The target was a BPTI/Kunitz inhibitor domain-containing protein from Cytophagia.

Target sequence: MKKRTLSSAWLTAIIISLLSCEGSCPIPPNCALEPESGVCFAAFKRFYYDKKEKKCKEFTWGGCGGVVPFETLEACRDCECRK

Starting nanobody (VHH), numbered sequentially along the chain: QVQLQESGGGLVQAGGSLRLSCAASGNTSSITTMGWYRQAPGKEREFVAGISRGGITGYADSVKGRFTISRDNAKNTVYLQMNSLKPEDTAVYYCAVKARGPDNPGLLSYYWGQGTQVTVSS

Predicted structure:
């Protein structure tokens, strides 16, 4: 009998997680970060959310320091809350 | 477009000092970061120092404590003060600049100077 209560708690947690994903647009905290290329002179393609245009944009990261909000466009697209 | 003009290279004895300058002209309002690279014969070009418009600096480990980068934003000029010079600092030193692109300011264009020779004799 005691082992089945653990199974019920598992099923309840899974159901709550699925319902949470359907009804919300979670905004990653990195959506608020301003990109900074840093002081190194490499040229990496990185991404940030432009709050004014409300879309993800590419910027050039220098390879050291700076601020890199997102490494991929798809990770940044969570900020856009579209479709 | 950004043009770069370097000066201050030359021959110096070990333990001596040199000060490099690089003046930028053209679309200078787009410049974000200025810096220096160097290349010794037979070696790859390596980062030396960089400085942002806001004054944040970065240095290669091999030059920390001996070299100081600074900039004058009004003159669009970057400086490299090189103290306690060693023979292994002998190289062509290149000024480098990052500038905002015309279509997307986050996409940077890179500009390089022609280089100035620094020779440190033992």
């Amino acid at each position: 009998m005691k082992k089945r209560t653990l199974s019920s708690a598992w099923l309840t947690a899974i159901i709550i997680s699925l319902l949470s994903c359907e009804g919300s647009c979670p905004i990653p905290p990195n959506c608020a970060l301003e990109p900074e290329s840093g002081v190194c002179f490499a040229a990496f393609k990185r991404f940030y959310y432009d709050k004014k245009e409300k879309k993800c944009k590419e910027f050039t990261w220098g390879g050291c320091g700076g601020v890199v909000p997102f490494e991929t466009l798809e990770a940044c697209r969570d900020c856009e809350c579209r479709k | 477009q950004v043009q770069l003009q370097e000066s201050g290279g030359g021959l110096v004895q070990a333990g001596g000092s040199l000060r490099l300058s690089c003046a930028a002209s053209g679309n200078t309002s787009s410049i974000t970061t200025m810096g220096w690279y160097r290349q010794a014969p037979g070696k790859e070009r390596e980062f030396v120092a960089g400085i942002s418009r806001g004054g944040i600096t970065g240095y290669a480990d091999s030059v920390k404590g001996r070299f100081t980068i600074s900039r004058d934003n009004a003159k669009n000029t970057v400086y490299l003060q090189m103290n306690s010079l060693k023979p292994e600092d002998t190289a062509v030193y290149y000024c480098a600049v990052k500038a905002r692109g015309p279509d997307n300011p986050g996409l940077l264009s890179y500009y390089w100077g022609q280089g100035t020779q620094v020779t440190v004799s033992s």

All structures and binding outcomes here were computed, and none was measured in an experiment.

## Mutant 1

The first mutant was G35->Y + T57->N + K98->N + L107->Y. The binder's G35 (CDR1) and T57 (CDR2) only grazed target F41 and V39, respectively. In CDR3, K98 hydrogen-bonded to target S37 and the backbone of G38 and C40 and packed on F41, while L107 lay against target E58 and F59.

The prediction suggested poorer binding, so the starting design remained the parent sequence. No reliable pose emerged. Asparagine was probably too short to replace lysine's hydrogen bonds, but any of the four mutations could have contributed.

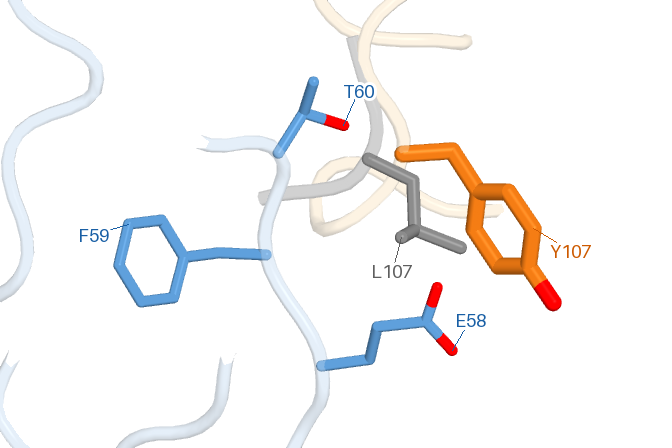
L107->Y overlaid on the parent pose near target E58, F59 and T60, with the old side chain gray, the new one orange and target residues blue. In every panel, a dashed line is a polar contact in that particular model; a bond that most other predictions lack is treated as absent in the text.

## Mutant 2

G35->D alone placed a carboxylate where the binder's glycine had skimmed target F41.

The predicted outcome for engagement of the target was a loss, and the complex could not be modelled with confidence. Aspartate may have crowded the aromatic ring, and burying its charge there would be costly.

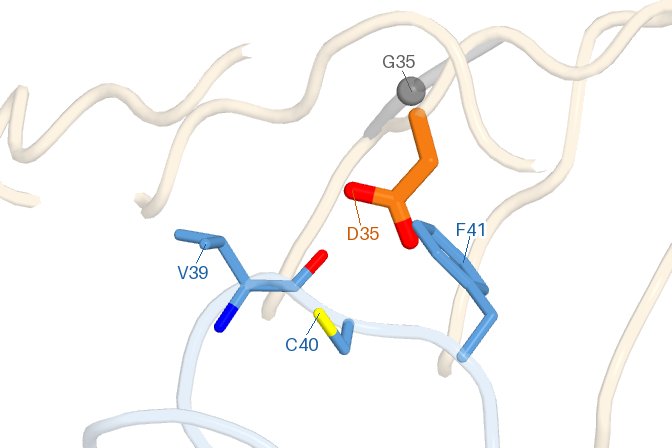
G35->D overlaid on the parent pose near target V39, C40 and F41.

## Mutant 3

Next came T33->V + G35->K + I51->V + S52->E. The binder's T33, in CDR1, packed on target V39 and F41. G35 lay at the edge of F41, and I51 and S52 in CDR2 brushed V39.

The expected hold on the target was looser, with no dependable pose. Two new charges beside a nonpolar patch were a plausible cause, although the individual effects could not be separated.

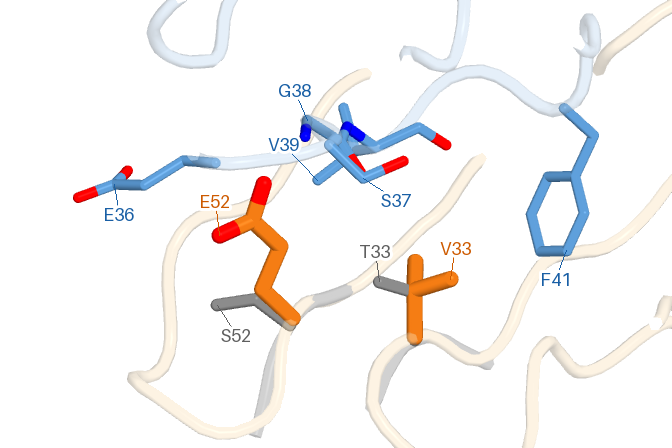
S52->E and T33->V overlaid on the parent pose beside the target loop containing V39 and F41.

## Mutant 4

A96->I enlarged a CDR3 side chain that already rested on target F41.

Modelling suggested better binding, and this mutant became the parent sequence. I96 still packed on F41, while the binder's framework Y37 lost its hydrogen bond to the F41 backbone. Isoleucine probably filled the space around the ring more completely than alanine's methyl group, enough to outweigh the lost bond.

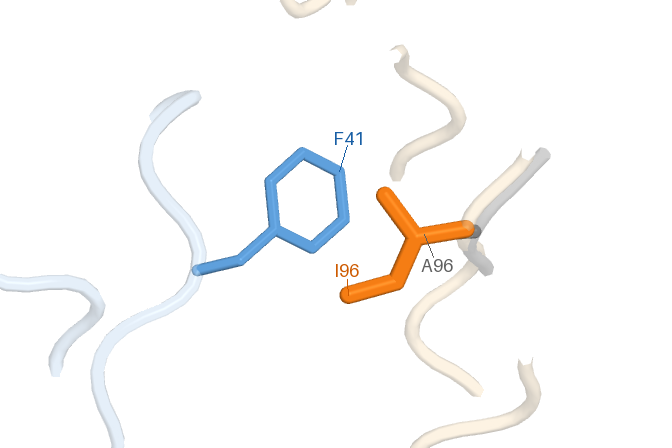
A96->I beside target F41.

## Mutant 5

This mutant carried S52->Y + I56->L + L108->P + Y110->Q. The binder's S52 and I56, both in CDR2, had marginal contact with target V39. In CDR3, L108 packed on target T60 and bonded to it through its own backbone. Y110 lay against target F41, A42 and T60 and hydrogen-bonded to the A42 backbone.

The computed outcome was a large loss, and no convincing pose was found. Proline restricts the backbone and lacks an amide hydrogen, while glutamine cannot offer tyrosine's broad ring. Either could have undone the CDR3 contacts, but neither was tested alone.

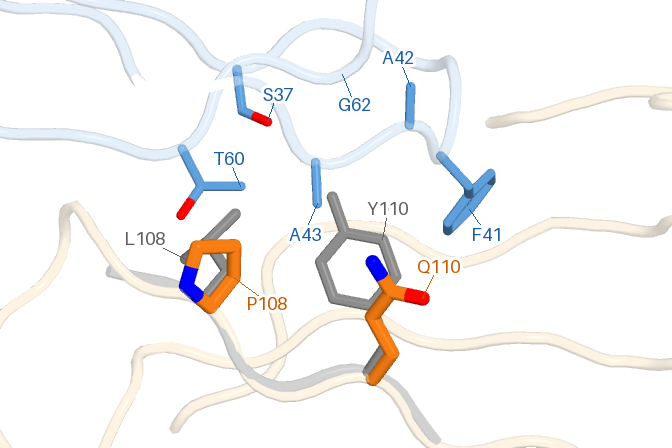
Y110->Q and L108->P overlaid on the parent pose near target F41, A42, A43 and T60.

## Mutant 6

T33->W replaced the small CDR1 residue that sat against target V39 and F41.

The predicted grip was much looser, and the binder's placement became uncertain. Threonine apparently occupied a snug space against this target loop, with too little room for an indole ring.

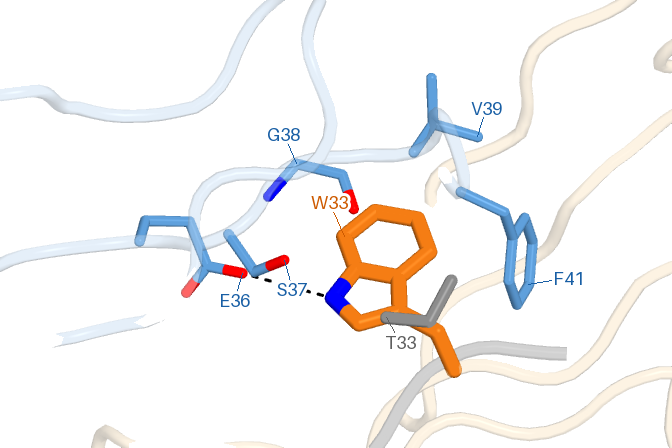
T33->W beside target G38, V39 and F41.

## Mutant 7

G35->V put a branched, uncharged side chain on the CDR1 glycine bordering target F41.

The calculation pointed to much poorer binding and gave no trustworthy pose. Since both valine and aspartate had fared badly here, lack of space seemed a better explanation than charge alone.

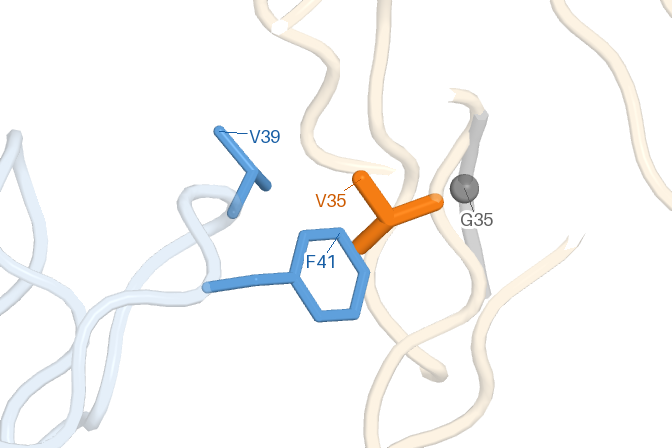
G35->V overlaid on the parent pose near target V39 and F41.

## Mutant 8

The mutations were I51->F + I96->M + L107->R + L108->T. The binder's I51 grazed target V39 and I96 packed on F41. Its L107 covered target E58 and F59, and L108 met T60 through packing and a backbone hydrogen bond.

Predicted engagement fell sharply, with no well-defined pose. Replacing both leucines with polar residues may have weakened packing along the target strand, though the other two mutations could also have been responsible.

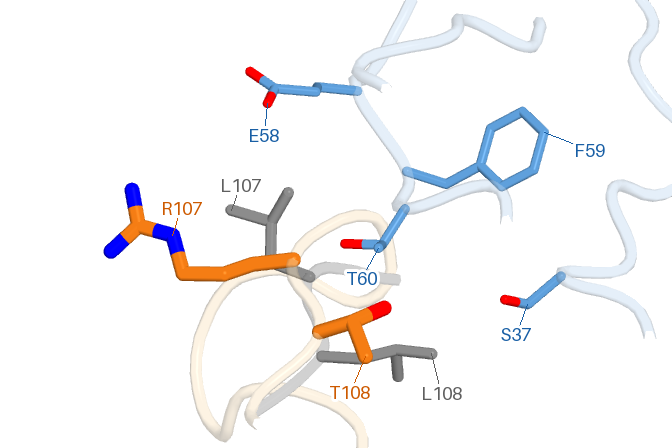
L107->R and L108->T overlaid on the parent pose near target E58, F59 and T60.

## Mutant 9

G106->Y added a ring to a CDR3 residue whose only contact had been a backbone-to-backbone hydrogen bond with target T60.

The modelled hold was much tighter, and the mutation joined I96 in the parent sequence. Y106 kept the backbone bond, packed on target E34, P35, Y48 and F59, and hydrogen-bonded to E34. Tyrosine probably suited this previously unused surface because its ring could lie against proline and aromatic side chains while its hydroxyl could reach a polar partner.

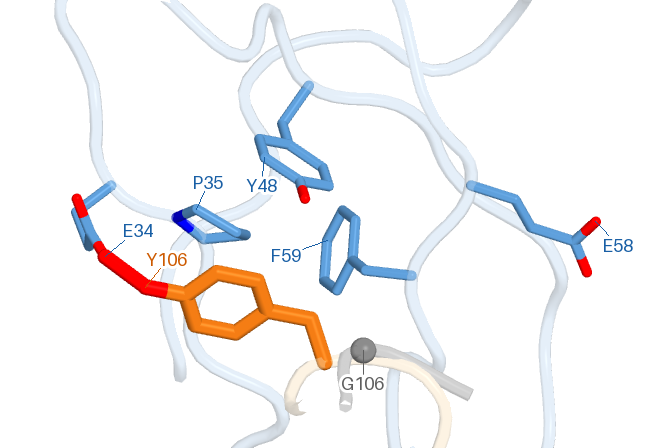
G106->Y among target E34, P35, Y48 and F59.

## Mutant 10

L107->I moved the branch point of the binder side chain lying on target E58 and F59.

The prediction suggested essentially unchanged binding, and the parent sequence kept leucine. Isoleucine packed on the same two residues, so this surface apparently accepted either shape of aliphatic side chain.

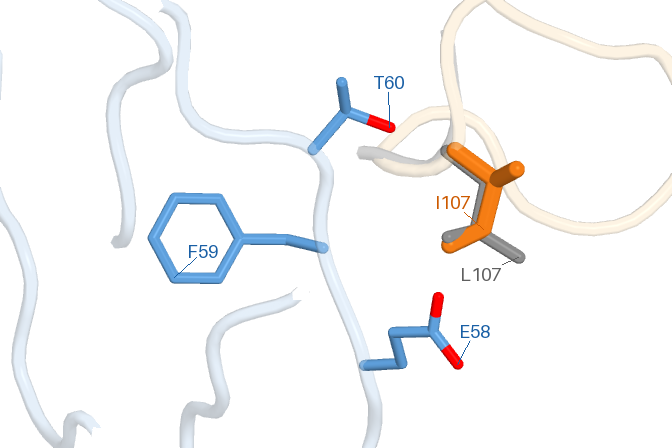
L107->I against target E58, F59 and T60.

## Mutant 11

I56->R introduced a positive charge at a CDR2 position that, in the current parent sequence, packed on target V39.

The expected outcome was little change, and the mutation was not kept. R56 formed a salt bridge with target E36 but no longer packed on V39. The new ion pair probably just compensated for the lost hydrophobic contact.

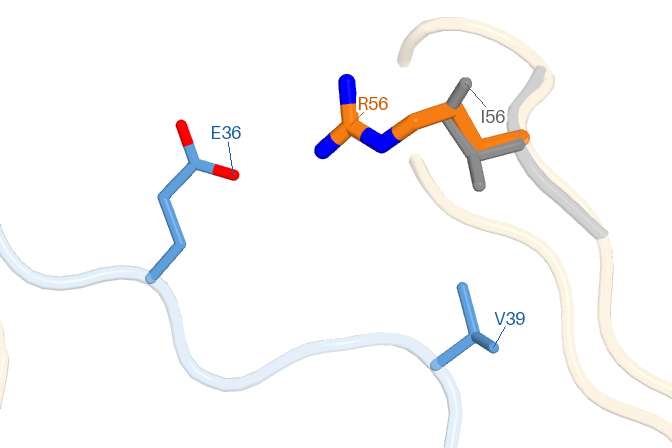
I56->R near target E36 and V39.

## Mutant 12

L108->E made an acid of the CDR3 leucine that packed on target T60 and shared a backbone hydrogen bond with it.

The computed grip was far looser. E108 retained the backbone bond and gained a hydrogen bond to target S37, but the packing on T60 disappeared. A polar contact was apparently a poor exchange for nonpolar cover here, and the carboxylate may have been costly to strip of water.

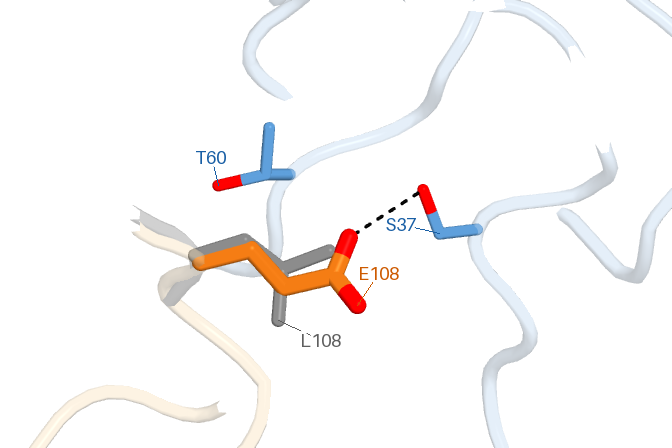
L108->E near target S37 and T60.

## Mutant 13

S52->Y, this time alone, enlarged a CDR2 serine that scarcely reached target V39.

Modelling indicated poorer binding, so serine stayed. Tyrosine also only brushed V39, and the contacts did not explain the decline.

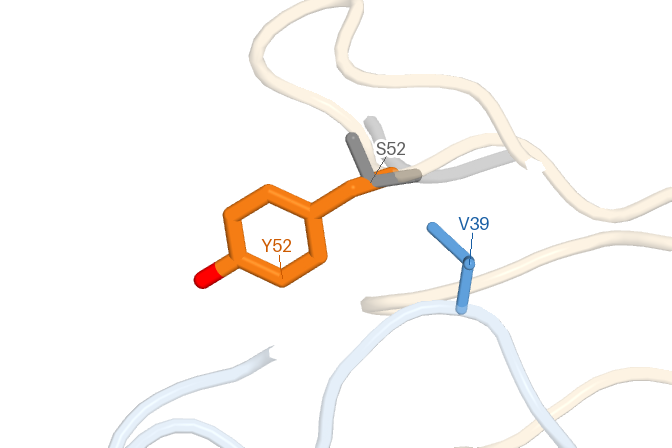
S52->Y near target V39.

## Mutant 14

G35->A added just a methyl group to the binder's glycine beside target F41.

The predicted outcome was a loss. A35 packed on F41, and the binder's T33 gained a hydrogen bond to the backbone of target G38. However, framework F47 lost its packing on target C40 and F41. Even a methyl group seemed to shift the target loop away from its other partners, consistent with the poor predictions for larger residues at this position.

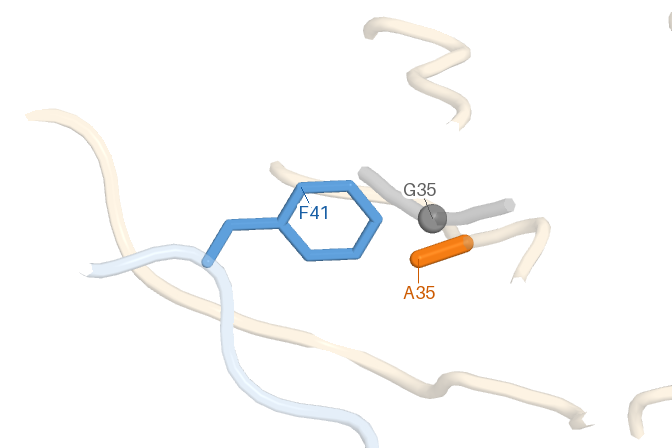
G35->A beside target F41.

## Mutant 15

This mutant combined I56->R + N104->D + L107->I + L108->M. The binder's I56 packed on target V39, and N104 in CDR3 hydrogen-bonded to the backbone of target E58. L107 rested on target E58 and F59, while L108 packed on T60 and made a backbone bond to it.

The expected hold was tighter, and all four mutations entered the parent sequence. R56 formed a salt bridge with target E36, and D104 traded the backbone bond for a salt bridge with target K57. I107 and M108 preserved the leucines' contacts, while Y106 stopped packing on target E34 but still hydrogen-bonded to it.

Better charge complementarity was a plausible reason. R56 and I107 had each been neutral alone, which pointed toward D104, M108 or an effect of the combination.

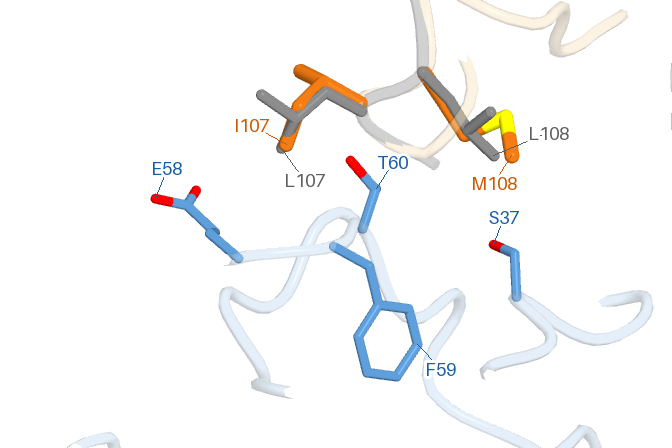
L107->I and L108->M near target E58, F59 and T60.

## Mutant 16

V97->A trimmed a CDR3 residue that had only glancing contact with target F41.

The calculation suggested about the same binding, and the parent sequence kept valine. Alanine was equally peripheral to F41, so this side chain probably contributed little to the interface.

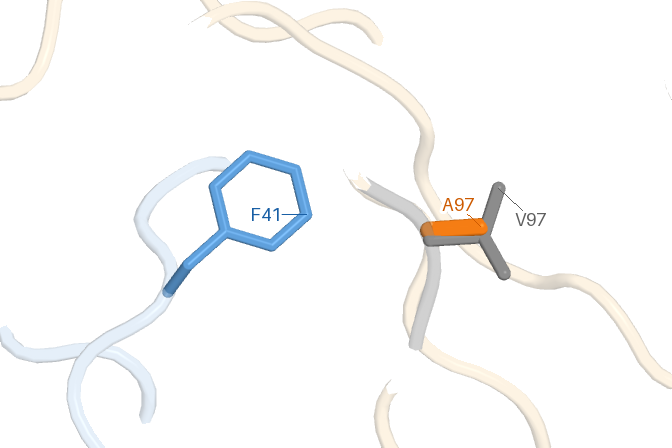
V97->A near target F41.

## Mutant 17

M108->L restored leucine where the binder's methionine packed on target T60 and made a backbone hydrogen bond to it.

Predicted engagement was essentially unchanged, and methionine was retained. Leucine made the same contacts, so either nonpolar side chain appeared adequate. Methionine was therefore unlikely to explain the gain in mutant 15, leaving D104 the leading candidate, although it was never tested alone.

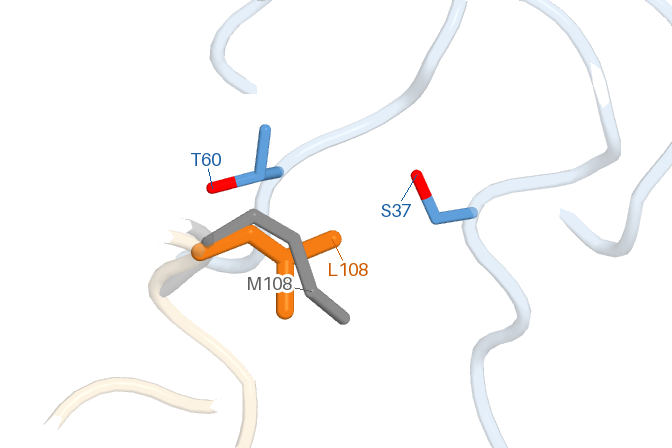
M108->L near target S37 and T60.

## The resulting design

The best design was mutant 15, which differed from the start by I56->R + A96->I + N104->D + G106->Y + L107->I + L108->M. It had a confidently modelled interface and was predicted to bind far better than the starting nanobody.

Final sequence: QVQLQESGGGLVQAGGSLRLSCAASGNTSSITTMGWYRQAPGKEREFVAGISRGGRTGYADSVKGRFTISRDNAKNTVYLQMNSLKPEDTAVYYCIVKARGPDDPYIMSYYWGQGTQVTVSS

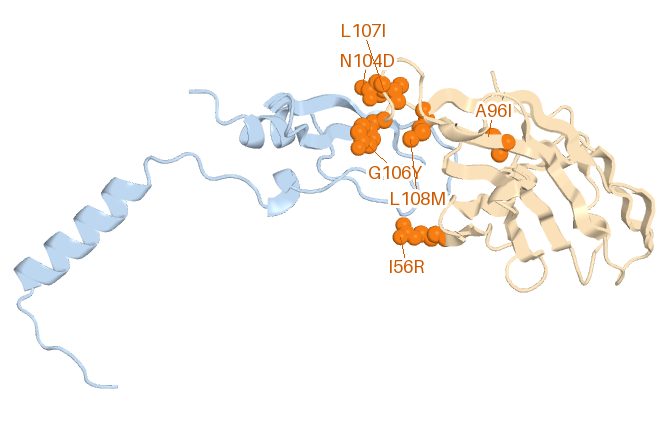
The whole final complex, with the target pale blue, the binder pale orange and side chains that differ from the start as orange spheres.

## What the predictions favored

The predictions favored a close fit around the target loop bearing F41. The binder's T33, Y37, F47, I96, K98 and Y110 surrounded that ring, with K98 and Y110 also hydrogen-bonding to the loop's backbone. Isoleucine was preferred to alanine at binder position 96, whereas position 35 did best as glycine and position 33 as a small residue.

Along the target strand from K57 to T60, they favored keeping the backbone hydrogen bonds from binder positions 106 and 108. Tyrosine at 106 gave the largest predicted gain by reaching target E34, P35, Y48 and F59. Position 107 accepted leucine or isoleucine, and 108 accepted leucine or methionine. The binder's D104 and R56 complemented target K57 and E36, though their benefit appeared only in a combined mutant.

The changes to avoid were any side chain at binder position 35, tryptophan at 33, tyrosine at 52, and an acid at 108 in place of nonpolar packing on target T60.